YabP is a sporulation protein from Eubacteriales, and the sequence used here may represent one domain of it. The modelled nanobody site lay mainly on its strands and adjoining loops, where hydrophobic side chains sat among acidic and other polar residues.

Target sequence: MDDIKAAKTKPHSINLEGREKLYITGITDVDSFNDTTVIVGTQMGELVIKGEELSISNLDVENGDVMIKGLIHSMVYESKAVNKSEKGFFKSLFK

Starting nanobody sequence: QVQLVESGGGLVQAGGSLRLSCAASGSTFSISLMGWYRQAPGKQRDFLAVILRDGQTNYADSVKGRFTISRDNAKNTAYLQMNSLKVEDTAVYYCAALKRGEIRNSYWGQGTQVTVSS

Modelled complex:
């Protein structure tokens, strides 16, 4: 049996209530937001959220949590579950 | 390291205005966002507003239309303009900054007291 000794931060999770309240844990960045698009960095990759009348109702930078309100249309990860430094490397290869 | 220092708090009459400042120093190039929070006695810390490096802003519903966040990237300073103040706005106001990275690196100031009297 292998012991896992790596330090861990809060796991990434998504909880969506009524397509109108979106709670996300394990974020590492807020890359962009407006009323139709919110883009957050997570431990599991960049997450693109599309919707209508989107706003951030709470941002807990200490714990890496965000609450988004508005009508949610989609939530799409832009890359495999890799860390952000590896994602940046792949992007640089395609420029 | 990033250090944050808030200023501009004080005593103000209801209906009045205050402008808070948050000066960042140290390795500030990597700051991706700055935000304002407040904590009244016995309550949890409340999110108020956030501003990204490119100037995009977002506000909690409780302060929309009354508070305005801005930043001066040349001075590494964020501001919170607070208008139409109410007694319930009485709290310690904190500035926070987030650095880009895989793991959360948040920084907080010591806070500045805002007291709104009727």
């Amino acid at each position: 049996m292998d012991d896992i000794k790596a330090a861990k931060t809060k796991p990434h999770s998504i909880n969506l209530e009524g397509r109108e309240k979106l709670y996300i844990t394990g974020i590492t960045d807020v890359d962009s937001f407006n009323d139709t698009t919110v883009i957050v960095g997570t431990q599991m990759g960049e997450l693109v959220i599309k919707g209508e009348e989107l706003s951030i109702s709470n941002l807990d930078v200490e714990n890496g949590d965000v609450m988004i309100k508005g009508l949610i249309h989609s939530m799409v990860y832009e890359s495999k579950a890799v860390n952000k430094s590896e994602k940046g490397f792949f992007k640089s290869l395609f420029k | 390291q990033v250090q944050l220092v808030e200023s501009g708090g004080g005593l103000v009459q209801a209906g009045g205005s205050l402008r808070l400042s948050c000066a960042a120093s140290g390795s500030t190039f990597s700051i991706s966002l700055m935000g304002w929070y407040r904590q009244a006695p016995g309550k949890q810390r409340d999110f108020l507003a956030v501003i990204l490096r490119d100037g995009q802003t977002n506000y909690a519903d409780s302060v929309k239309g009354r508070f305005t966040i801005s930043r001066d990237n040349a001075k590494n300073t964020a501001y919170l303009q607070m208008n139409s103040l109410k007694v319930e706005d009485t709290a310690v106001y904190y500035c926070a900054a987030l650095k880009r990275g895989e793991i959360r690196n948040s920084y907080w100031g010591q806070g500045t007291q805002v007291t709104v009297s009727s």

All structures and effects described here were predicted, and none came from measurement. Residues were numbered sequentially along each chain, without an antibody numbering scheme.

In the starting model, binder CDR2 residues V50, L52, Q56 and N58 surrounded target F33, and CDR1 residue L33 touched target V30. In the framework, F47 lay against target S57, N58 and L59, Y37 hydrogen-bonded to the target L59 backbone, and D61 paired with target K69. From CDR3, R100 formed a salt bridge with target D31, while S106 joined framework W108 against target V61. This design was the initial running best.

## Design 1: L52S

L52S in CDR2 gave a predicted loss. Leucine had contacted target S32 and F33, whereas serine reached only F33. Binder Q56 also lost its hydrogen bonds to those residues and V50 left target L59, which new contacts from binder L33 and W108 apparently did not offset.

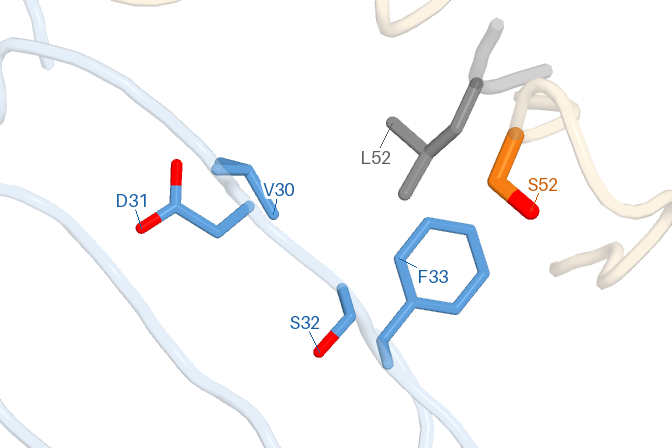
L52S beside target S32 and F33, with the old side chain gray, the new one orange and target residues blue. Here and below, any dashes link polar atoms that lie close in one sampled model; the description keeps to bonds found in a majority of the models.

## Design 2: S32L

With S32L in CDR1, the nanobody was predicted to bind more weakly. Serine had grazed target D29, but leucine found no stable partner, and binder V50 lost contact with target F33. A nonpolar side chain probably suited this acidic stretch poorly.

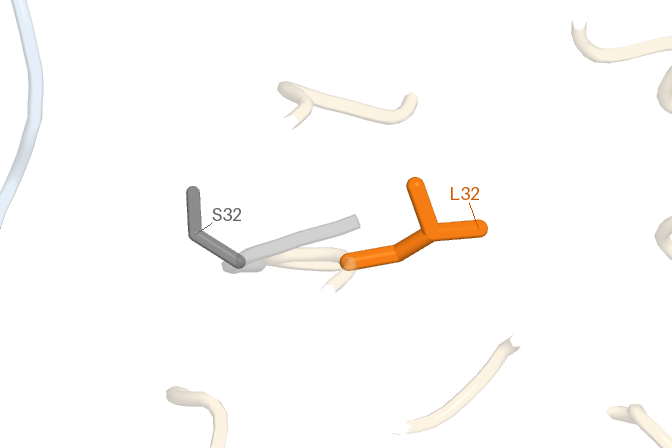
S32L, with the old binder superimposed on the new pose and no target residue near enough to draw.

## Design 3: N58W

The predicted effect of N58W in CDR2 was negative. Asparagine had rested against target F33, S55 and I56 and hydrogen-bonded to the I56 backbone. The tryptophan design could not be placed with confidence, so crowding by the large ring remained only a possible explanation.

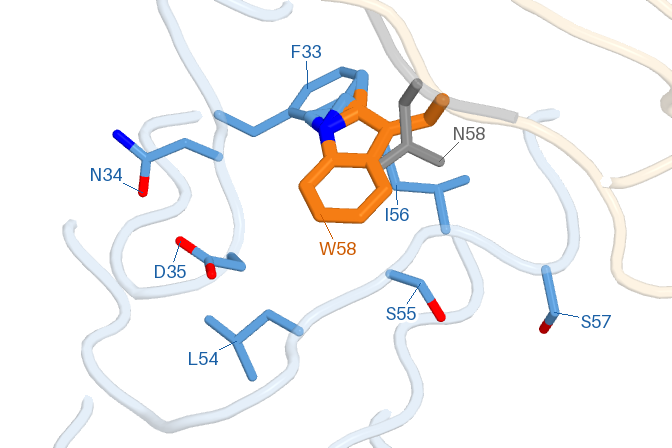
N58W among target residues including F33, S55 and I56.

## Design 4: N58S

N58S produced a large predicted gain and became the running best. Serine retained the contacts with target F33 and I56 and the bond to the I56 backbone, but no longer touched S55. Binder Q56 also lost its hydrogen bonds to target S32 and F33. The contacts alone therefore did not explain the gain, although a shorter side chain may have made the same backbone bond with less strain.

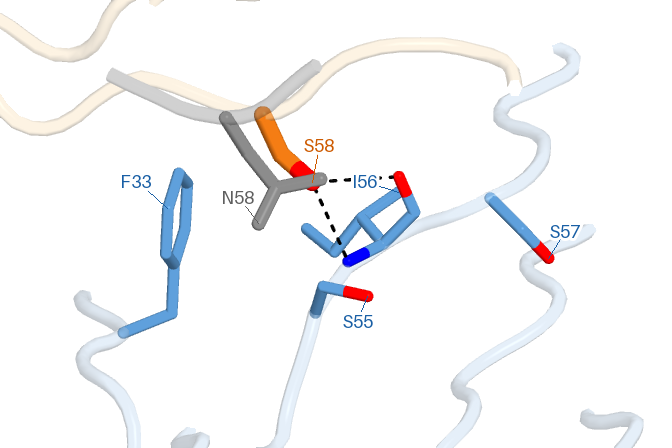
N58S beside target F33, S55, I56 and S57.

## Design 5: S58H

The modelled interface deteriorated sharply with S58H. Histidine preserved the bond to the target I56 backbone and restored contact with S55, while binder V50 separated from target F33. The ring may have disturbed the fit of CDR2 around that phenylalanine.

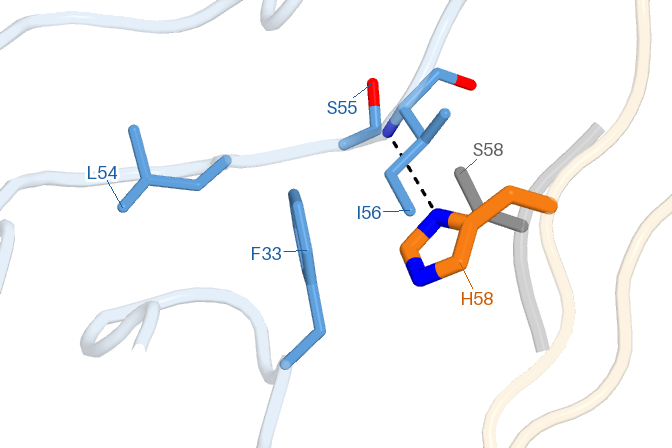
S58H near target F33, L54, S55 and I56.

## Design 6: S58Y

S58Y was expected to hurt binding. Tyrosine touched target F33, S55 and I56, but bonded to the backbone of F33 instead of I56. Binder V50 and Q56 lost contact with target F33, and L52 with target S32, suggesting that the ring was accommodated at its neighbours' expense.

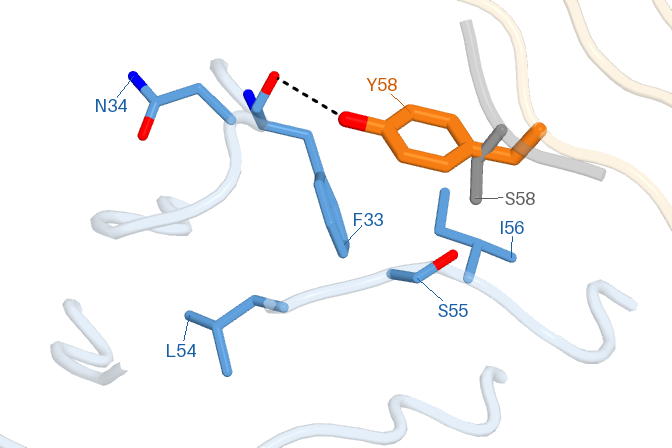
S58Y with target F33, N34, L54, S55 and I56.

## Design 7: R100Y

A predicted loss followed R100Y in CDR3. In the running best, arginine formed salt bridges with target D29 and D31. Tyrosine still lay against D29 but carried no positive charge to complement the acidic pair, which probably accounted for the result.

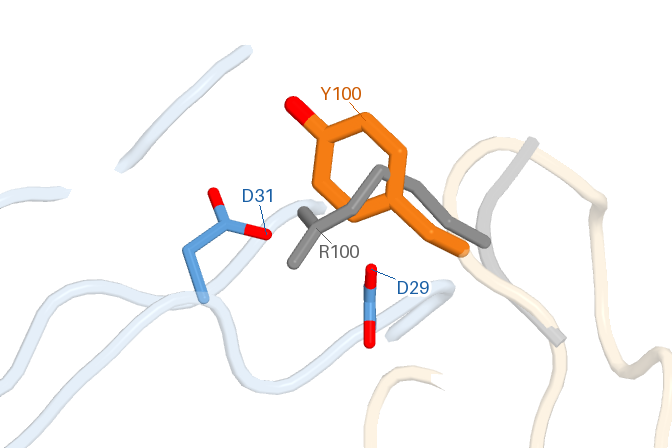
R100Y beside target D29 and D31.

## Design 8: S106K

The design carrying S106K in CDR3 was predicted to bind much more weakly. Serine had sat against target V61, whereas the lysine design yielded no reliable binding geometry. A long, charged side chain may have fitted poorly beside the valine, but no dependable contacts were available to confirm this.

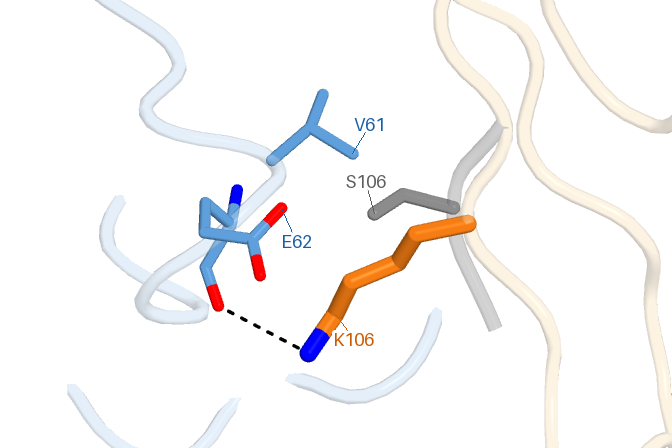
S106K near target V61 and E62.

## Design 9: Y59N

Y59N in CDR2 left predicted binding essentially unchanged and was not retained. Both tyrosine and asparagine made only marginal contact with target I56 and S57, consistent with a position at the edge of the interface.

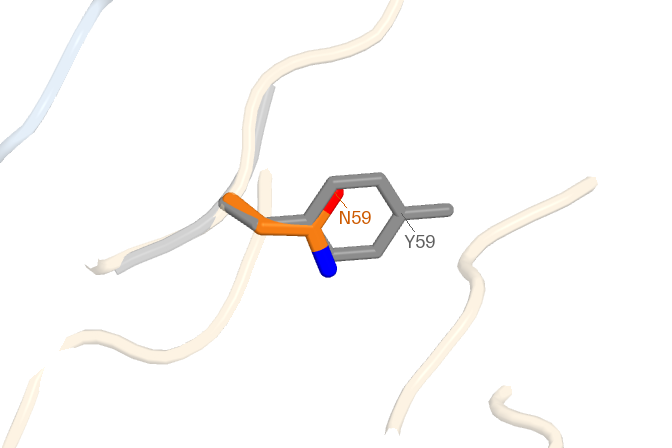
Y59N, with no target residue close enough to be shown.

## Design 10: I103Y

The predicted effect of I103Y in CDR3 was neutral, so design 4 remained the running best. Isoleucine had rested on target T28, which tyrosine only brushed. Binder R104 gained a hydrogen bond to the target V61 backbone while V50 lost contact with target F33, and these shifts may have cancelled out.

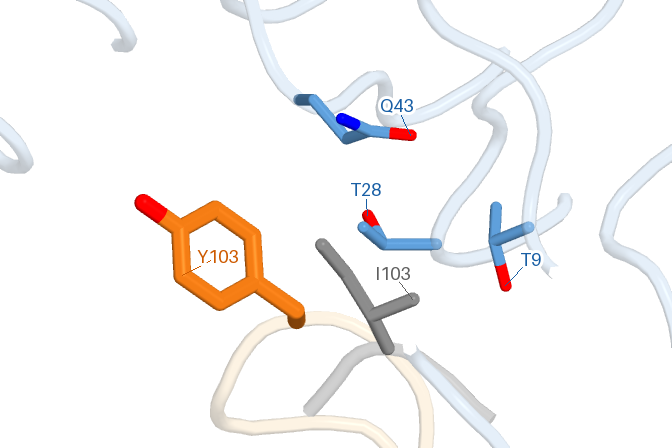
I103Y with target T9, T28 and Q43.

## Design 11: S32H

S32H in CDR1 improved the modelled interface and was carried forward. Serine had hydrogen-bonded to target D29, whereas histidine bonded to the backbone of target V30 and D31. Binder L98 also gained contact with target V61. Unlike the leucine tried earlier, histidine combined added reach with polar groups, which probably let it engage the strand's backbone.

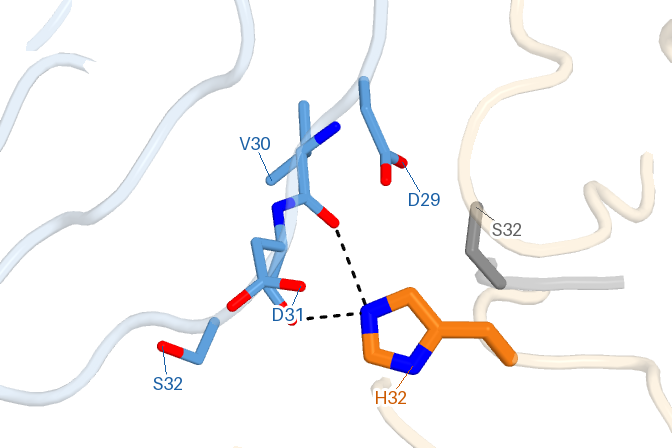
Binder change S32H alongside target D29, V30, D31 and S32.

## Design 12: S58R

S58R in CDR2 caused a large predicted loss. Arginine touched target F33, N34, S55 and I56, bonded to the N34 and L54 backbones, and formed a salt bridge with D35. It nevertheless gave up serine's bond to the target I56 backbone. The wider network apparently could not substitute for a compact fit.

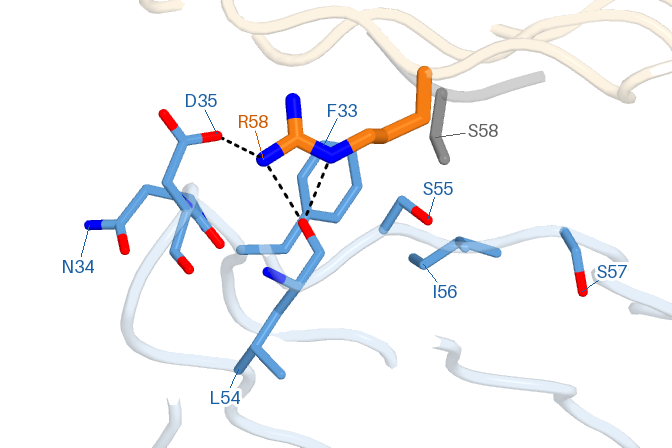
S58R among target residues including F33, N34, D35, L54 and I56.

## Design 13: S106F

With S106F in CDR3, the modelled interface deteriorated. Phenylalanine kept serine's contact with target V61 and added one with E62, so no lost contact explained the result. Taken with the lysine design, it suggested limited room at this position.

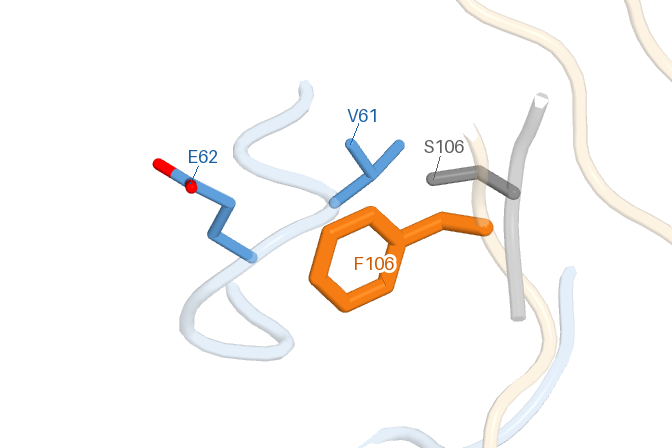
S106F beside target V61 and E62.

## Design 14: Y59T

Y59T in CDR2 brought neither a predicted gain nor a loss, and tyrosine was kept. Faint contacts with target I56 and S57 narrowed to I56 alone, and binder H32 gained a hydrogen bond to target D29. As with asparagine, removing the ring appeared to matter little.

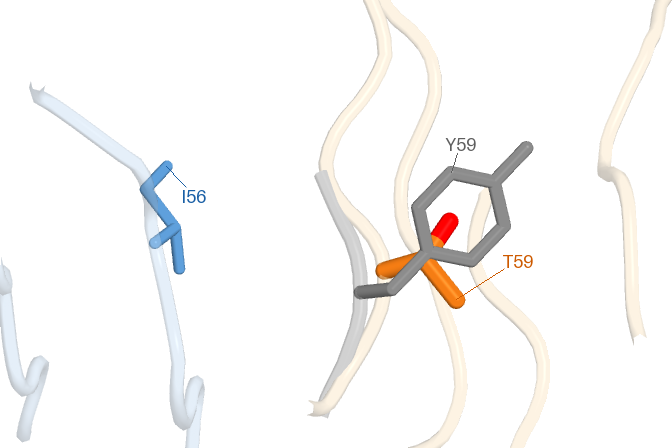
Y59T near target I56.

## Design 15: Q56N

With Q56N in CDR2, the nanobody was predicted to bind more tightly and became the running best. Glutamine had lain against target F33 and N34. Asparagine, one methylene shorter, kept the F33 contact and hydrogen-bonded to its backbone. That bond plausibly outweighed the lost contacts, including one between binder L33 and target L59.

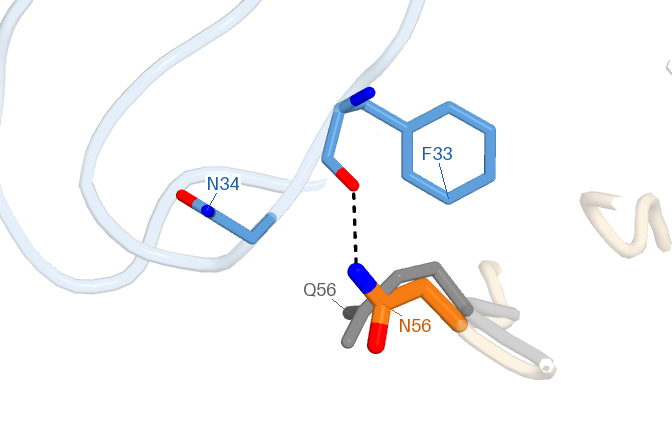
Q56N beside target F33 and N34.

## Design 16: S58I

The predicted effect of S58I was strongly negative. Isoleucine still touched target F33 and I56, but its branched, nonpolar side chain lacked serine's hydroxyl, and the I56 backbone bond disappeared. Binder F47 also lost contact with target S57, V50 with target F33, and R104 its bond to the target E62 backbone, suggesting a broader disturbance.

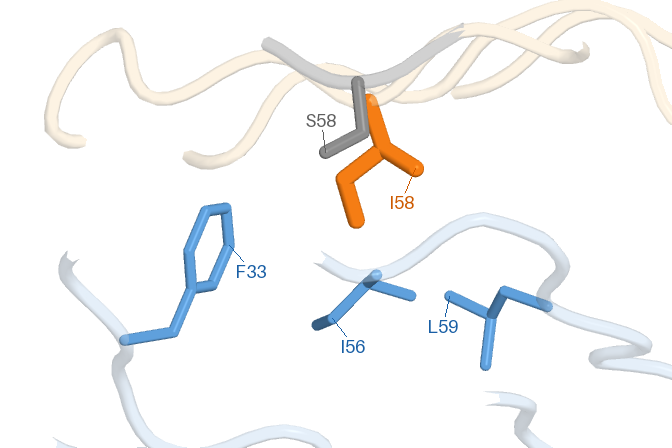
S58I near target F33, I56 and L59, with the old binder superimposed on the new pose.

## Design 17: H32K

H32K in CDR1 made no appreciable difference to predicted binding and was not adopted. In the running best, histidine bonded to target D29 and the V30 backbone. Lysine instead engaged target D31 through a backbone bond and a salt bridge, while CDR3 lost some backbone bonds and gained another. The two polar side chains seemed to offer comparable ways of holding this strand.

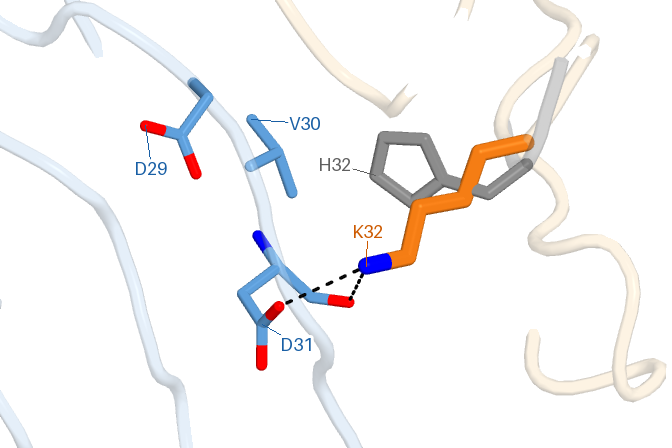
H32K alongside target D29, V30 and D31.

## Design 18: R100H

R100H in CDR3 resulted in a predicted loss. Arginine had only skimmed target D29 and D31 in the running best, whereas histidine settled against D31. However, binder R104 lost its bond to the target E62 backbone and its contact with N63. Those losses, or reduced positive charge near the aspartates as with tyrosine, may have been responsible.

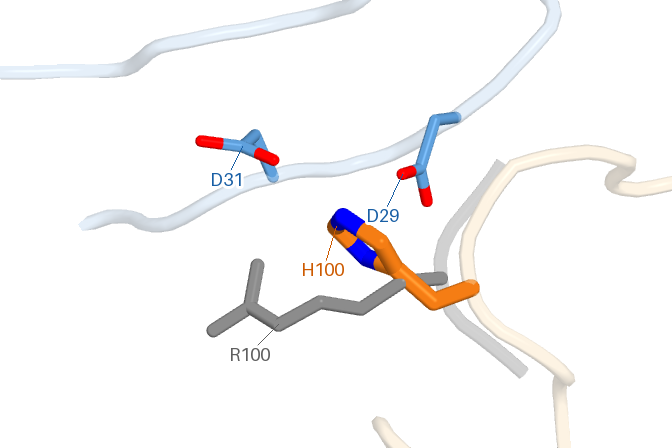
R100H near target D29 and D31.

## Design 19: N56S, T57S and L98S

Together, N56S and T57S in CDR2 and L98S in CDR3 were expected to help, and all were retained. Binder S56 preserved the packing and backbone bond with target F33, position 57 still only grazed that residue, and S98 gave up leucine's contact with target V61. Elsewhere, binder L33 and V50 gained contact with target L59, and H32 bonded to the target D31 backbone, while F47 left target I56 and R104 lost its bond to target E62. Closer packing around target L59 may have contributed, but no single change could be credited.

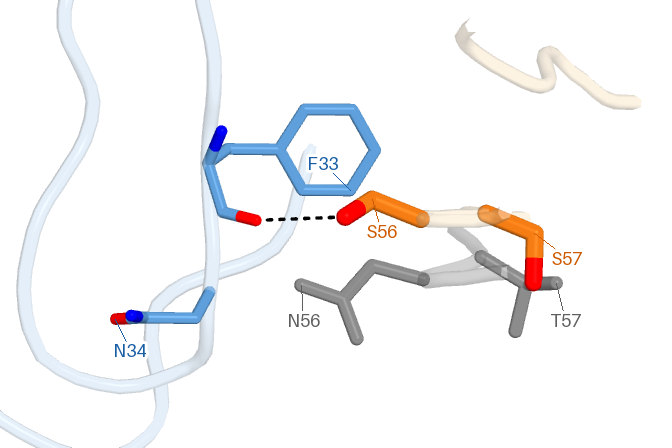
N56S and T57S beside target F33 and N34.

## Final design and target preferences

Design 19 was the best overall, with a large predicted gain over the start and a confidently modelled interface. It carried S32H, Q56S, T57S, N58S and L98S.

Final nanobody sequence: QVQLVESGGGLVQAGGSLRLSCAASGSTFSIHLMGWYRQAPGKQRDFLAVILRDGSSSYADSVKGRFTISRDNAKNTAYLQMNSLKVEDTAVYYCAASKRGEIRNSYWGQGTQVTVSS

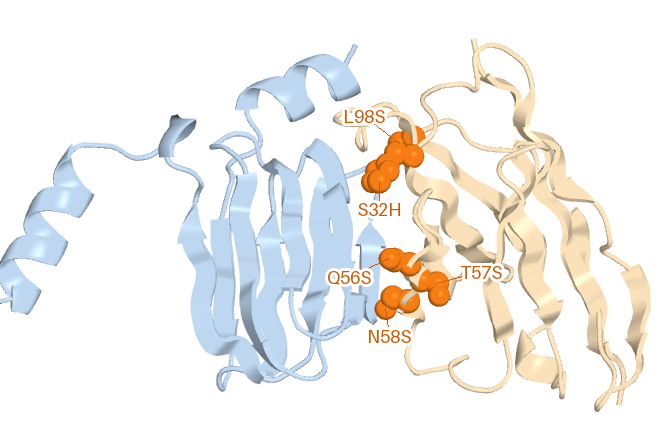
The final complex, with the target pale blue, the binder pale orange and side chains differing from the start shown as orange spheres.

The predictions favored a binder that covered the target's hydrophobic residues and hydrogen-bonded to the backbone beside them. Binder L33, F47, V50 and L52 together covered target V30, F33 and L59, while I103, S106 and W108 met target V61. Binder Y37 and CDR3 residues 101 to 104 supplied backbone bonds, and D61 and R100 paired with target K69 and D29, respectively. Many of these positions were never varied, so their roles rested on the models alone.

The clearest predicted preference was for serine at binder position 58, small and able to bond to the target I56 backbone. Position 56 suited a short polar residue reaching the target F33 backbone, position 32 histidine or lysine, and position 100 arginine near the aspartates. Leucine was preferred to serine at 52, and serine to larger residues at 106, whereas 59 and 103 tolerated the changes tried. The predictions argued against bulk at 58 or 106, leucine at 32 and loss of charge at 100, and against assuming that more contacts meant a better design.